# Side-chain substitutions at a nanobody interface with an archaeal SpoVT-AbrB domain-containing protein

The site on this archaeal SpoVT-AbrB domain-containing protein poses a problem of mixed chemistry. Acidic side chains and exposed backbone groups lie beside methionines and aromatic rings, so a binder must cover nonpolar surface while replacing the hydrogen bonds that polar groups lose when water is displaced. All structures and binding effects described here are computed predictions rather than measurements.

Target sequence: MLKKCPMCGGGALVRKKVDETMFGVKLGRFPAWVCNRCGESFTDENTTQSIIDHAKQKGIWGLGKKVKVVKSGNSLVVRIPKEIADFMKLEKGQELFIQPEGKSKITVEI

Starting nanobody (VHH), 118 residues: ELQLVESGGGLVQAGGSLTVSCAASGFTFSGIAAGWSRQAPGKERELVAYISREGSTNYEDTVKGRFTISRDNAKNTLYLQMNSLKPEDTAMYYCARKLEGLRAALYWGQGTQVTVSG

Here is the predicted structure of the unmutated complex.
Amino acid sequence: MLKKCPMCGGGALVRKKVDETMFGVKLGRFPAWVCNRCGESFTDENTTQSIIDHAKQKGIWGLGKKVKVVKSGNSLVVRIPKEIADFMKLEKGQELFIQPEGKSKITVEI
Amino acid sequence: ELQLVESGGGLVQAGGSLTVSCAASGFTFSGIAAGWSRQAPGKERELVAYISREGSTNYEDTVKGRFTISRDNAKNTLYLQMNSLKPEDTAMYYCARKLEGLRAALYWGQGTQVTVSG
């Protein structure tokens, strides 16, 4: 009883365990339906809740924050939230490498 | 807090139209794969409409031509426009979206009831 992939319409969904990682932190392996053509994968509600619970146990659930661009002198500034700074162990004076990735993403490397 | 809240369900006569909405808070729908599933009493939950990260759409065969999925990035809302409704479309309708940064996880709403009479 193979279902068609809703993403591509051409592949079959196969039951597999997938590795889940959030913010570079491994959460574990979880059962999912995976398209054998496009690779898109899907979880049911119970499995999604298990993934969320693991992220909460690791203290990383909710680290994604909305922030505002603010003006500081002749440049624009984005404040790094405390929770993100603590997670990444960022310190005052630390040198970072910042670059655009396309027109919709900024990458910051430590 | 992260939430998906469906709304717009209700009672409608066969042949009628209805739009259900899914408002996201703490999430964005922009650039994120998302979809609508439905579950009728005594039946398995089935995906009826899906929109990819790039905006491509796919529909379950029995709703093609009648249902349209769309998203409004300004309102951070996912929609399902349902036309030419039939009694067999009666179900609880759930929105779902991918969790950013994860491979497989779909986050699910709690659903909105659509009942088609006649």
């Amino acid at each position: 009883m193979l279902k068609k992939c809703p993403m591509c319409g051409g592949g079959a969904l196969v039951r597999k365990k997938v590795d889940e990682t959030m913010f570079g932190v491994k959460l574990g392996r979880f059962p999912a339906w995976v398209c054998n053509r496009c690779g898109e994968s899907f979880t049911d509600e119970n499995t999604t809740q298990s993934i969320i619970d693991h992220a909460k146990q690791k203290g990383i659930w909710g680290l994604g924050k909305k922030v505002k661009v603010v003006k500081s002198g002749n440049s624009l500034v984005v404040r790094i939230p405390k929770e993100i700074a603590d997670f990444m162990k960022l310190e005052k004076g630390q040198e970072l490498f910042i670059q655009p990735e396309g027109k919709s993403k900024i990458t910051v490397e430590i | 807090e992260l939430q998906l809240v469906e709304s717009g369900g209700g009672l409608v006569q066969a042949g009628g139209s209805l739009t259900v909405s899914c408002a996201a808070s703490g999430f964005t729908f922009s650039g994120i794969a998302a979809g609508w599933s439905r579950q009728a009493p005594g039946k398995e939950r089935e995906l009826v409409a899906y929109i990819s990260r790039e905006g491509s759409t796919n529909y379950e065969d029995t709703v093609k031509g009648r249902f349209t999925i769309s998203r409004d990035n300004a309102k951070n809302t996912l929609y399902l426009q349902m036309n030419s409704l039939k009694p067999e479309d009666t179900a609880m309708y759930y929105c779902a979206r991918k969790l950013e940064g994860l491979r497989a996880a779909l986050y699910w709403g709690q659903g909105t009831q659509v009942t088609v009479s006649g």

Residues are numbered sequentially along each chain, not by an antibody scheme. In the starting model, the binder's CDR2 loop covers target Pro6 and Met7, while CDR3 runs past target Glu20 and the segment from Glu40 to Thr43. Each variant is made from, and compared with, the best design so far, called the incumbent.

## N58V and K98Y

The N58V/K98Y form is predicted to perform far worse than the incumbent. Binder Asn58 originally hydrogen-bonds to the backbone of target Pro6 and Met7, and binder Lys98 forms a salt bridge with target Glu40. Neither replacement can reproduce that chemistry, but the variant has no reliable pose and the two effects cannot be separated.

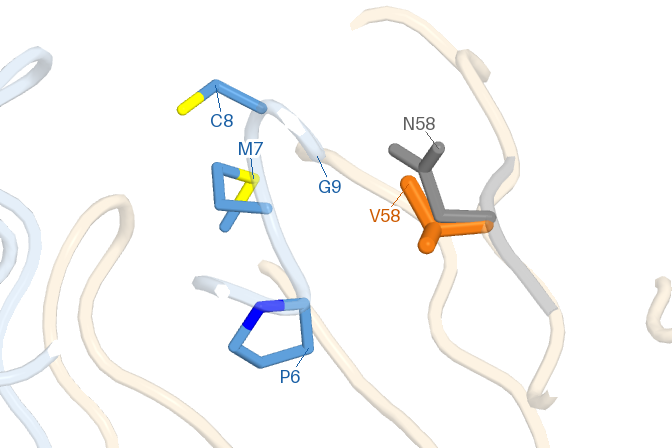
N58V, overlaid on the earlier pose near target Pro6 and Met7, with the old side chain gray, the new one orange and target residues blue. The close-ups each come from a single predicted structure, whose polar contacts are dashed; the text follows the consensus of the predictions, so the two can differ.

## L102K and A104R

Comparing L102K/A104R with the incumbent gives the incumbent a large predicted advantage. Binder Leu102 rests against target Glu20 and Met22, while binder Ala104 touches target Ser41 and pairs its backbone with target Thr43. Long cationic side chains may fit poorly here despite the nearby acid, although their placement is uncertain.

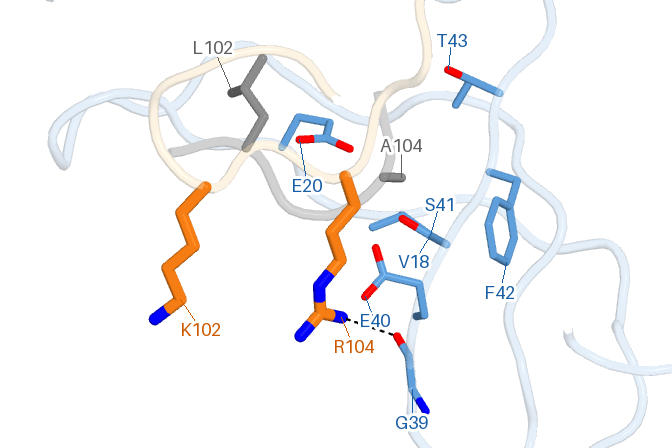
A104R and L102K near target Glu20, Ser41 and Thr43.

## Y50N and L106K

Y50N with L106K is classed as affinity-reducing in the prediction. Binder Tyr50 and Leu106 both lean on target Phe42, and the tyrosine also covers target Pro6 and Met7. Polar replacements plausibly weaken this nonpolar packing, but no dependable complex emerges to confirm it.

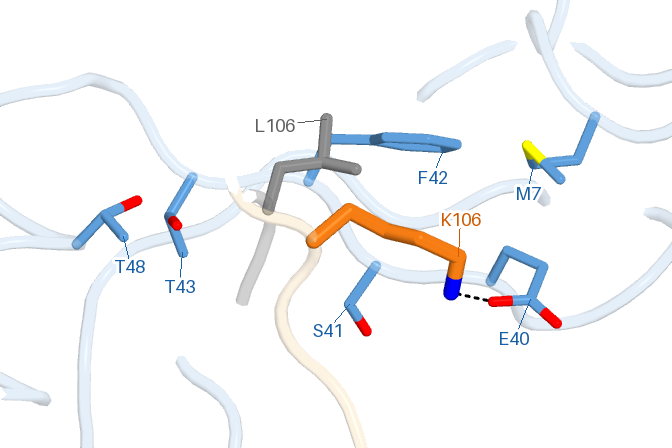
L106K near target Phe42, Thr43 and Thr48.

## Y50L and A104V

The Y50L and A104V substitutions together reduce predicted affinity. One removes the ring over target Pro6, Met7 and Phe42, and the other adds a branched side chain where the binder's backbone bonds to target Glu20 and Thr43. With the pose unresolved, lost packing and crowding both remain possible causes.

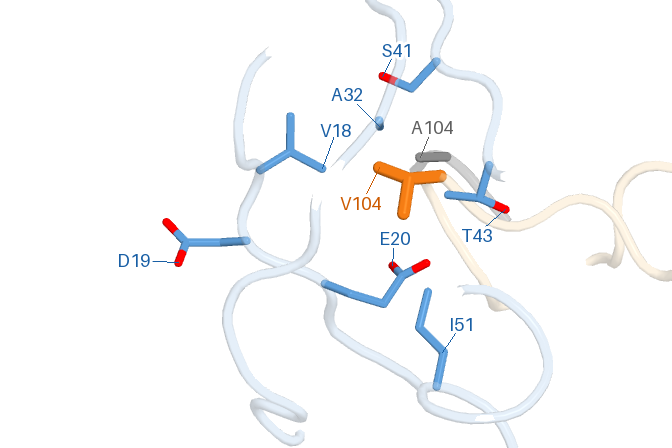
A104V near target Glu20, Ser41 and Thr43.

## S52T and L99A

Modelled binding for S52T/L99A seems weaker than for the incumbent. Binder Ser52 touches target Met7, and binder Leu99 lies against target Ile52 and Trp61. Shortening the leucine may uncover hydrophobic surface, or threonine's extra methyl may intrude; the variant cannot be placed well enough to tell.

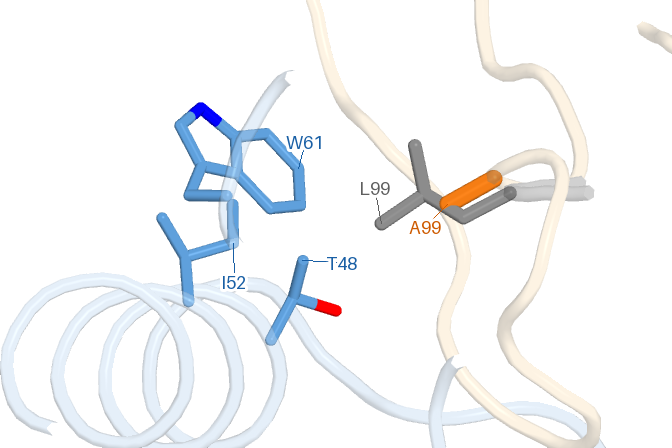
L99A near target Thr48, Ile52 and Trp61.

## S56K and A104S

The S56K/A104S form is predicted to perform on a par with the incumbent and is not retained. Binder position 56 has no lasting target contact with either residue. Binder Ser104 keeps the backbone pairing and adds hydrogen bonds to target Ser41 and Thr43, but its neighbour Ala105 loses one to target Glu20. A small side chain seems tolerated, with gains and losses perhaps cancelling.

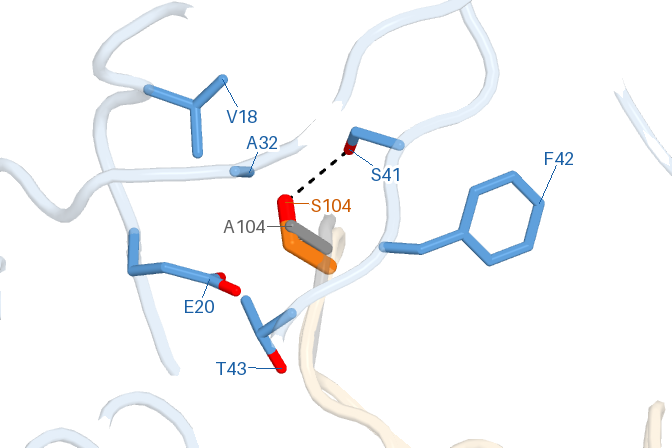
A104S near target Glu20, Ser41 and Thr43.

## Y107L

Y107L against the incumbent is a tie in predicted binding, so tyrosine stays. Its ring contacts target Ile52, whereas leucine only grazes target Thr48. Other contacts shift: binder Ala105 reaches target Ile51, for example, while binder Tyr50 leaves target Phe42. The ring at 107 therefore appears replaceable.

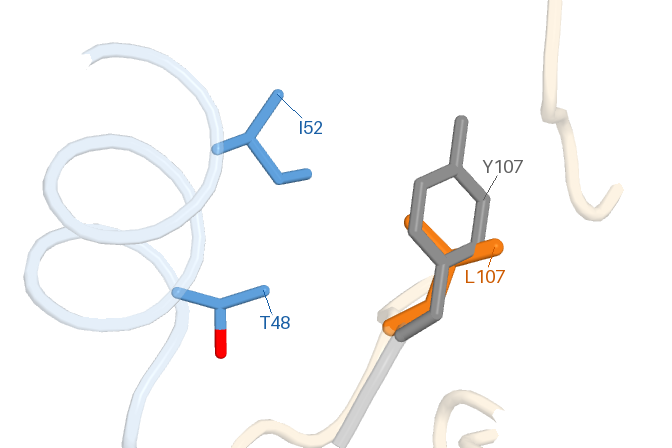
Y107L near target Thr48 and Ile52.

## S52N

S52N is classed as affinity-neutral in the prediction and is set aside. Asparagine touches target Met7 as serine does, while binder Asn58 loses its hydrogen bond to that residue's backbone. The new amide finds no bonding partner on the target in this model.

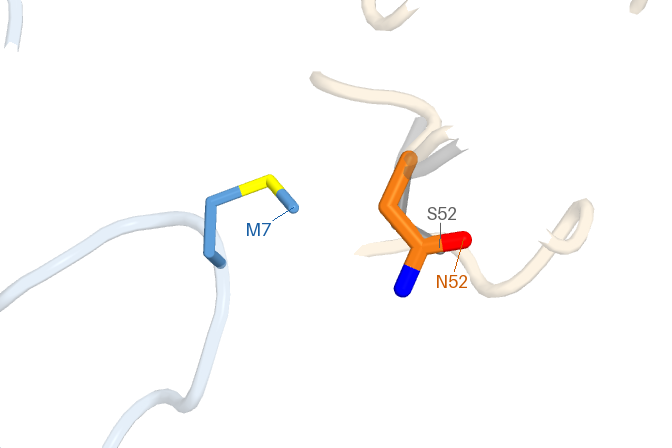
S52N beside target Met7.

## Y50L and R103F

The Y50L and R103F substitutions sharply reduce predicted affinity. The ring at binder position 50 is again removed, now along with binder Arg103, which lies against target Val18 and bonds through its backbone to target Glu20. No trustworthy pose results, and either change could be responsible.

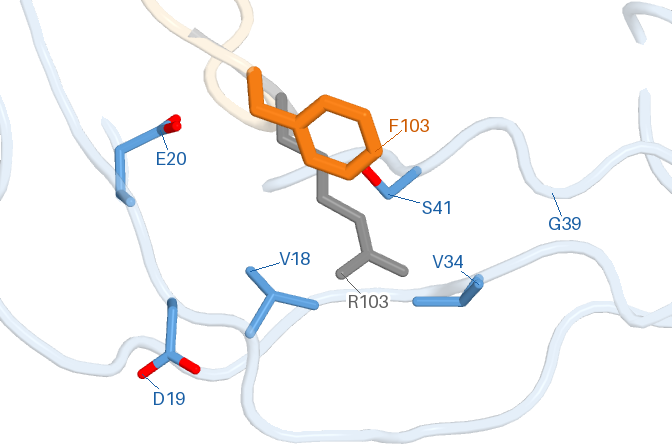
R103F near target Val18, Asp19 and Glu20.

## R103Y

Computed binding for R103Y seems weaker than for the incumbent. Tyrosine keeps the backbone hydrogen bond to target Glu20 but loses contact with target Val18. Next door, binder Ala104 loses both its packing against target Ser41 and its backbone pairing with target Thr43, suggesting that the ring unsettles the adjoining loop.

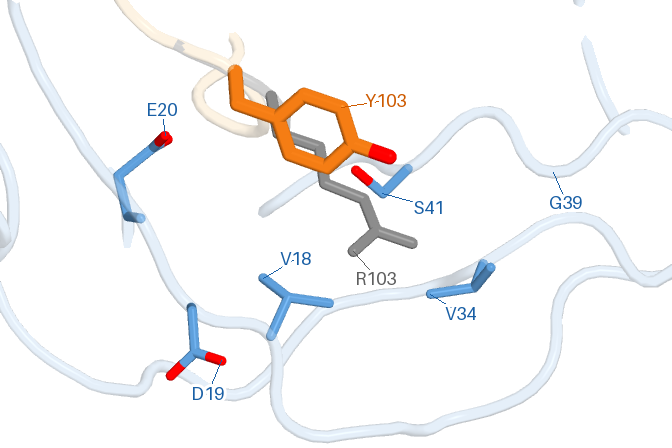
R103Y near target Val18, Glu20 and Ser41.

## Y50F and G101F

The Y50F/G101F form is predicted to outperform the incumbent and replaces it. Binder Phe50 preserves the contacts with target Pro6, Met7 and Phe42 without a hydroxyl. Where binder Gly101 only brushes target Thr21, Phe101 meets target Met22, Phe23 and Trp61. Binder Ala33 also gains contact with target Met7, while binder Leu99 leaves target Ile52. Covering the hydrophobic patch with Phe101 is a plausible source of the gain, although neither substitution is tested alone.

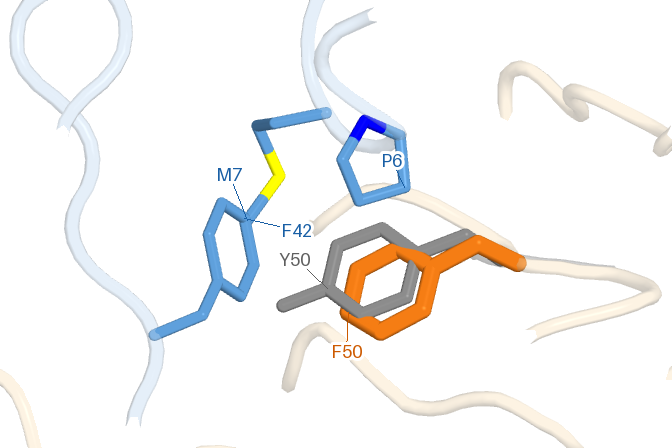
Y50F near target Pro6, Met7 and Phe42.

## F50M and N58W

Between F50M/N58W and the new incumbent, predicted binding favors the incumbent. Binder Met50 still touches target Pro6 and Met7 but no longer reaches Phe42. Binder Trp58 rests on target Pro6 without asparagine's hydrogen bond, and binder Trp108 loses its bond to the backbone of target Thr43. Added bulk at 58 apparently does not repay these losses.

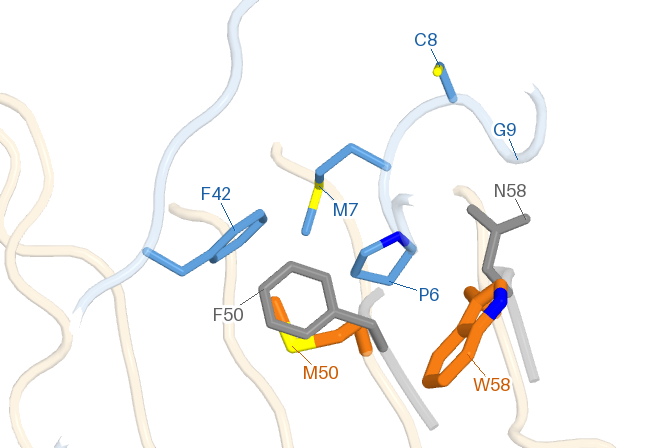
F50M and N58W near target Pro6, Met7 and Phe42.

## K98V and A105K

The prediction marks K98V/A105K as strongly affinity-reducing. Valine cannot supply binder Lys98's salt bridge to target Glu40 or its hydrogen bond to the backbone of target Ser41. Lysine at binder position 105 adds bulk where alanine's backbone bonds to target Glu20. The pose is undetermined, but moving the positive charge along the loop seems no substitute for the original arrangement.

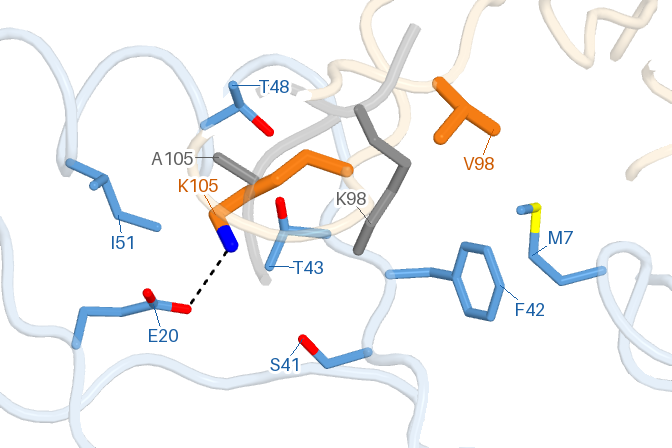
A105K and K98V near target Glu20, Ser41 and Phe42.

## S52N in the Y50F/G101F background

The S52N substitution now enhances predicted affinity and is carried forward. In this background binder Ser52 scarcely reaches target Met7, whereas asparagine both packs against it and hydrogen-bonds to its backbone. The gain comes despite binder Lys64 approaching the like charge of target Lys4. A previously neutral substitution can thus become useful, perhaps because other changes alter how the loop sits.

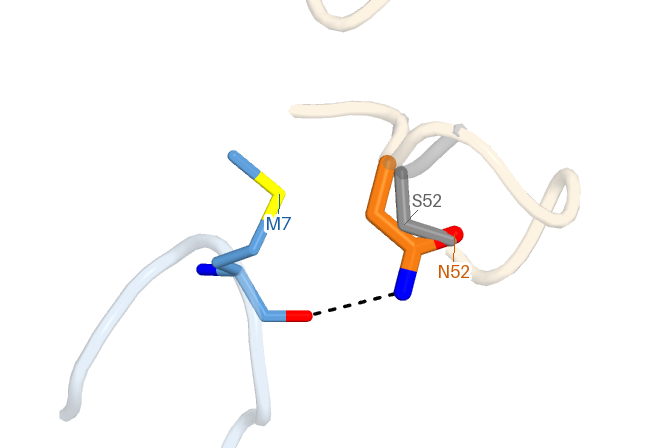
S52N next to target Met7.

## R103Y and L106G

Modelled binding for R103Y/L106G seems far weaker than for the incumbent. R103Y is already unfavorable alone in the starting design, and glycine removes the binder side chain that covers target Phe42. Its flexibility might also loosen the backbone bonds to target Thr43 and Thr48, though no credible pose is available to check this.

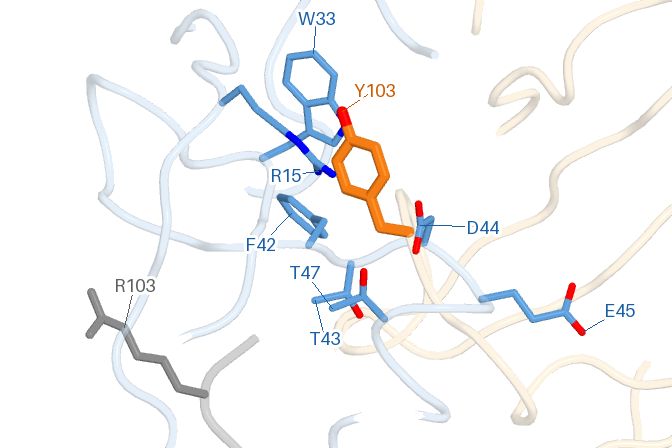
R103Y, overlaid on the earlier pose, with target Phe42, Thr43, Asp44 and Glu45.

## L102F and L106Y

The L102F/L106Y form is predicted to perform worse than the incumbent. Both residues keep their old contacts, binder Phe102 adds target Leu27 and Trp61, and binder Tyr106 hydrogen-bonds to target Glu40. However, binder Asn52 loses its hold on target Met7, and binder Arg53 loses a salt bridge to target Glu40. Although binder Asn58 regains its bond to the target Met7 backbone, the losses in CDR2 appear to outweigh the gains.

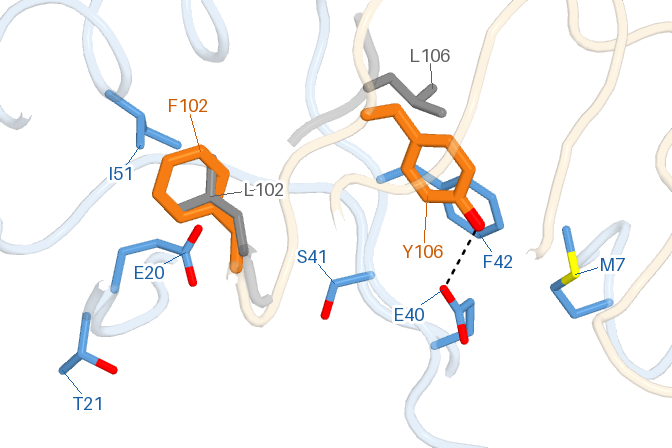
L102F and L106Y near target Glu20, Glu40, Phe42 and Ile51.

## T28P and R103P

T28P/R103P holds the predicted advantage over the incumbent, and both substitutions are kept. Binder position 28 makes no persistent target contact before or after. Binder Pro103 gives up the contact with target Val18 and the backbone bond to target Glu20, resting against Glu20 instead. Binder Leu102 now reaches target Trp61, binder Ala104 gains packing on target Glu20 and a backbone bond to target Ser41, and the two like-charged lysines separate. Proline may hold CDR3 in a favorable shape, but a contribution from T28P cannot be excluded.

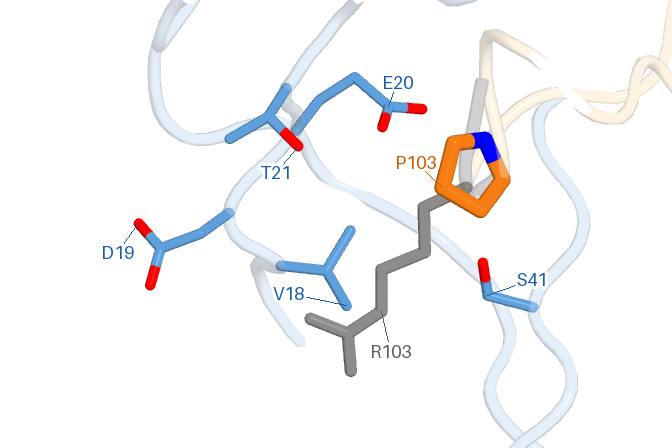
R103P near target Val18, Glu20 and Ser41.

## The combined substitutions and the target's preferences

The best design carries T28P, Y50F, S52N, G101F and R103P. It is predicted to bind far better than the starting nanobody, and its interface is modelled with confidence.

Final sequence: ELQLVESGGGLVQAGGSLTVSCAASGFPFSGIAAGWSRQAPGKERELVAFINREGSTNYEDTVKGRFTISRDNAKNTLYLQMNSLKPEDTAMYYCARKLEFLPAALYWGQGTQVTVSG

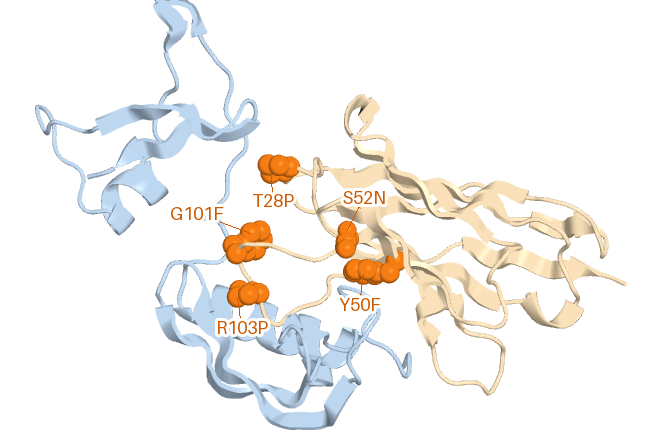
The final complex, with the target pale blue, the binder pale orange and side chains that differ from the start as orange spheres.

The predictions favor a binder that covers two nonpolar patches: an aromatic ring at binder position 50 over target Pro6, Met7 and Phe42, and phenylalanine at 101 against target Met22, Phe23 and Trp61, supported by leucines at 102 and 106. Around these, they favor binder Lys98 and Arg53 paired with target Glu40, and asparagines at 52 and 58 bonded to the target's backbone. Where CDR3 passes target Glu20 and Ser41, they favor proline at binder position 103 and small residues at 104 and 105.

The changes to avoid, on these predictions, are aromatic rings at 103, bulk at 104 or 105, loss of the ring at 50 or the charge at 98, and replacement of the leucines at 102 and 106. Most of these preferences rest on paired substitutions, so they are less certain for any single position than for the combinations tested.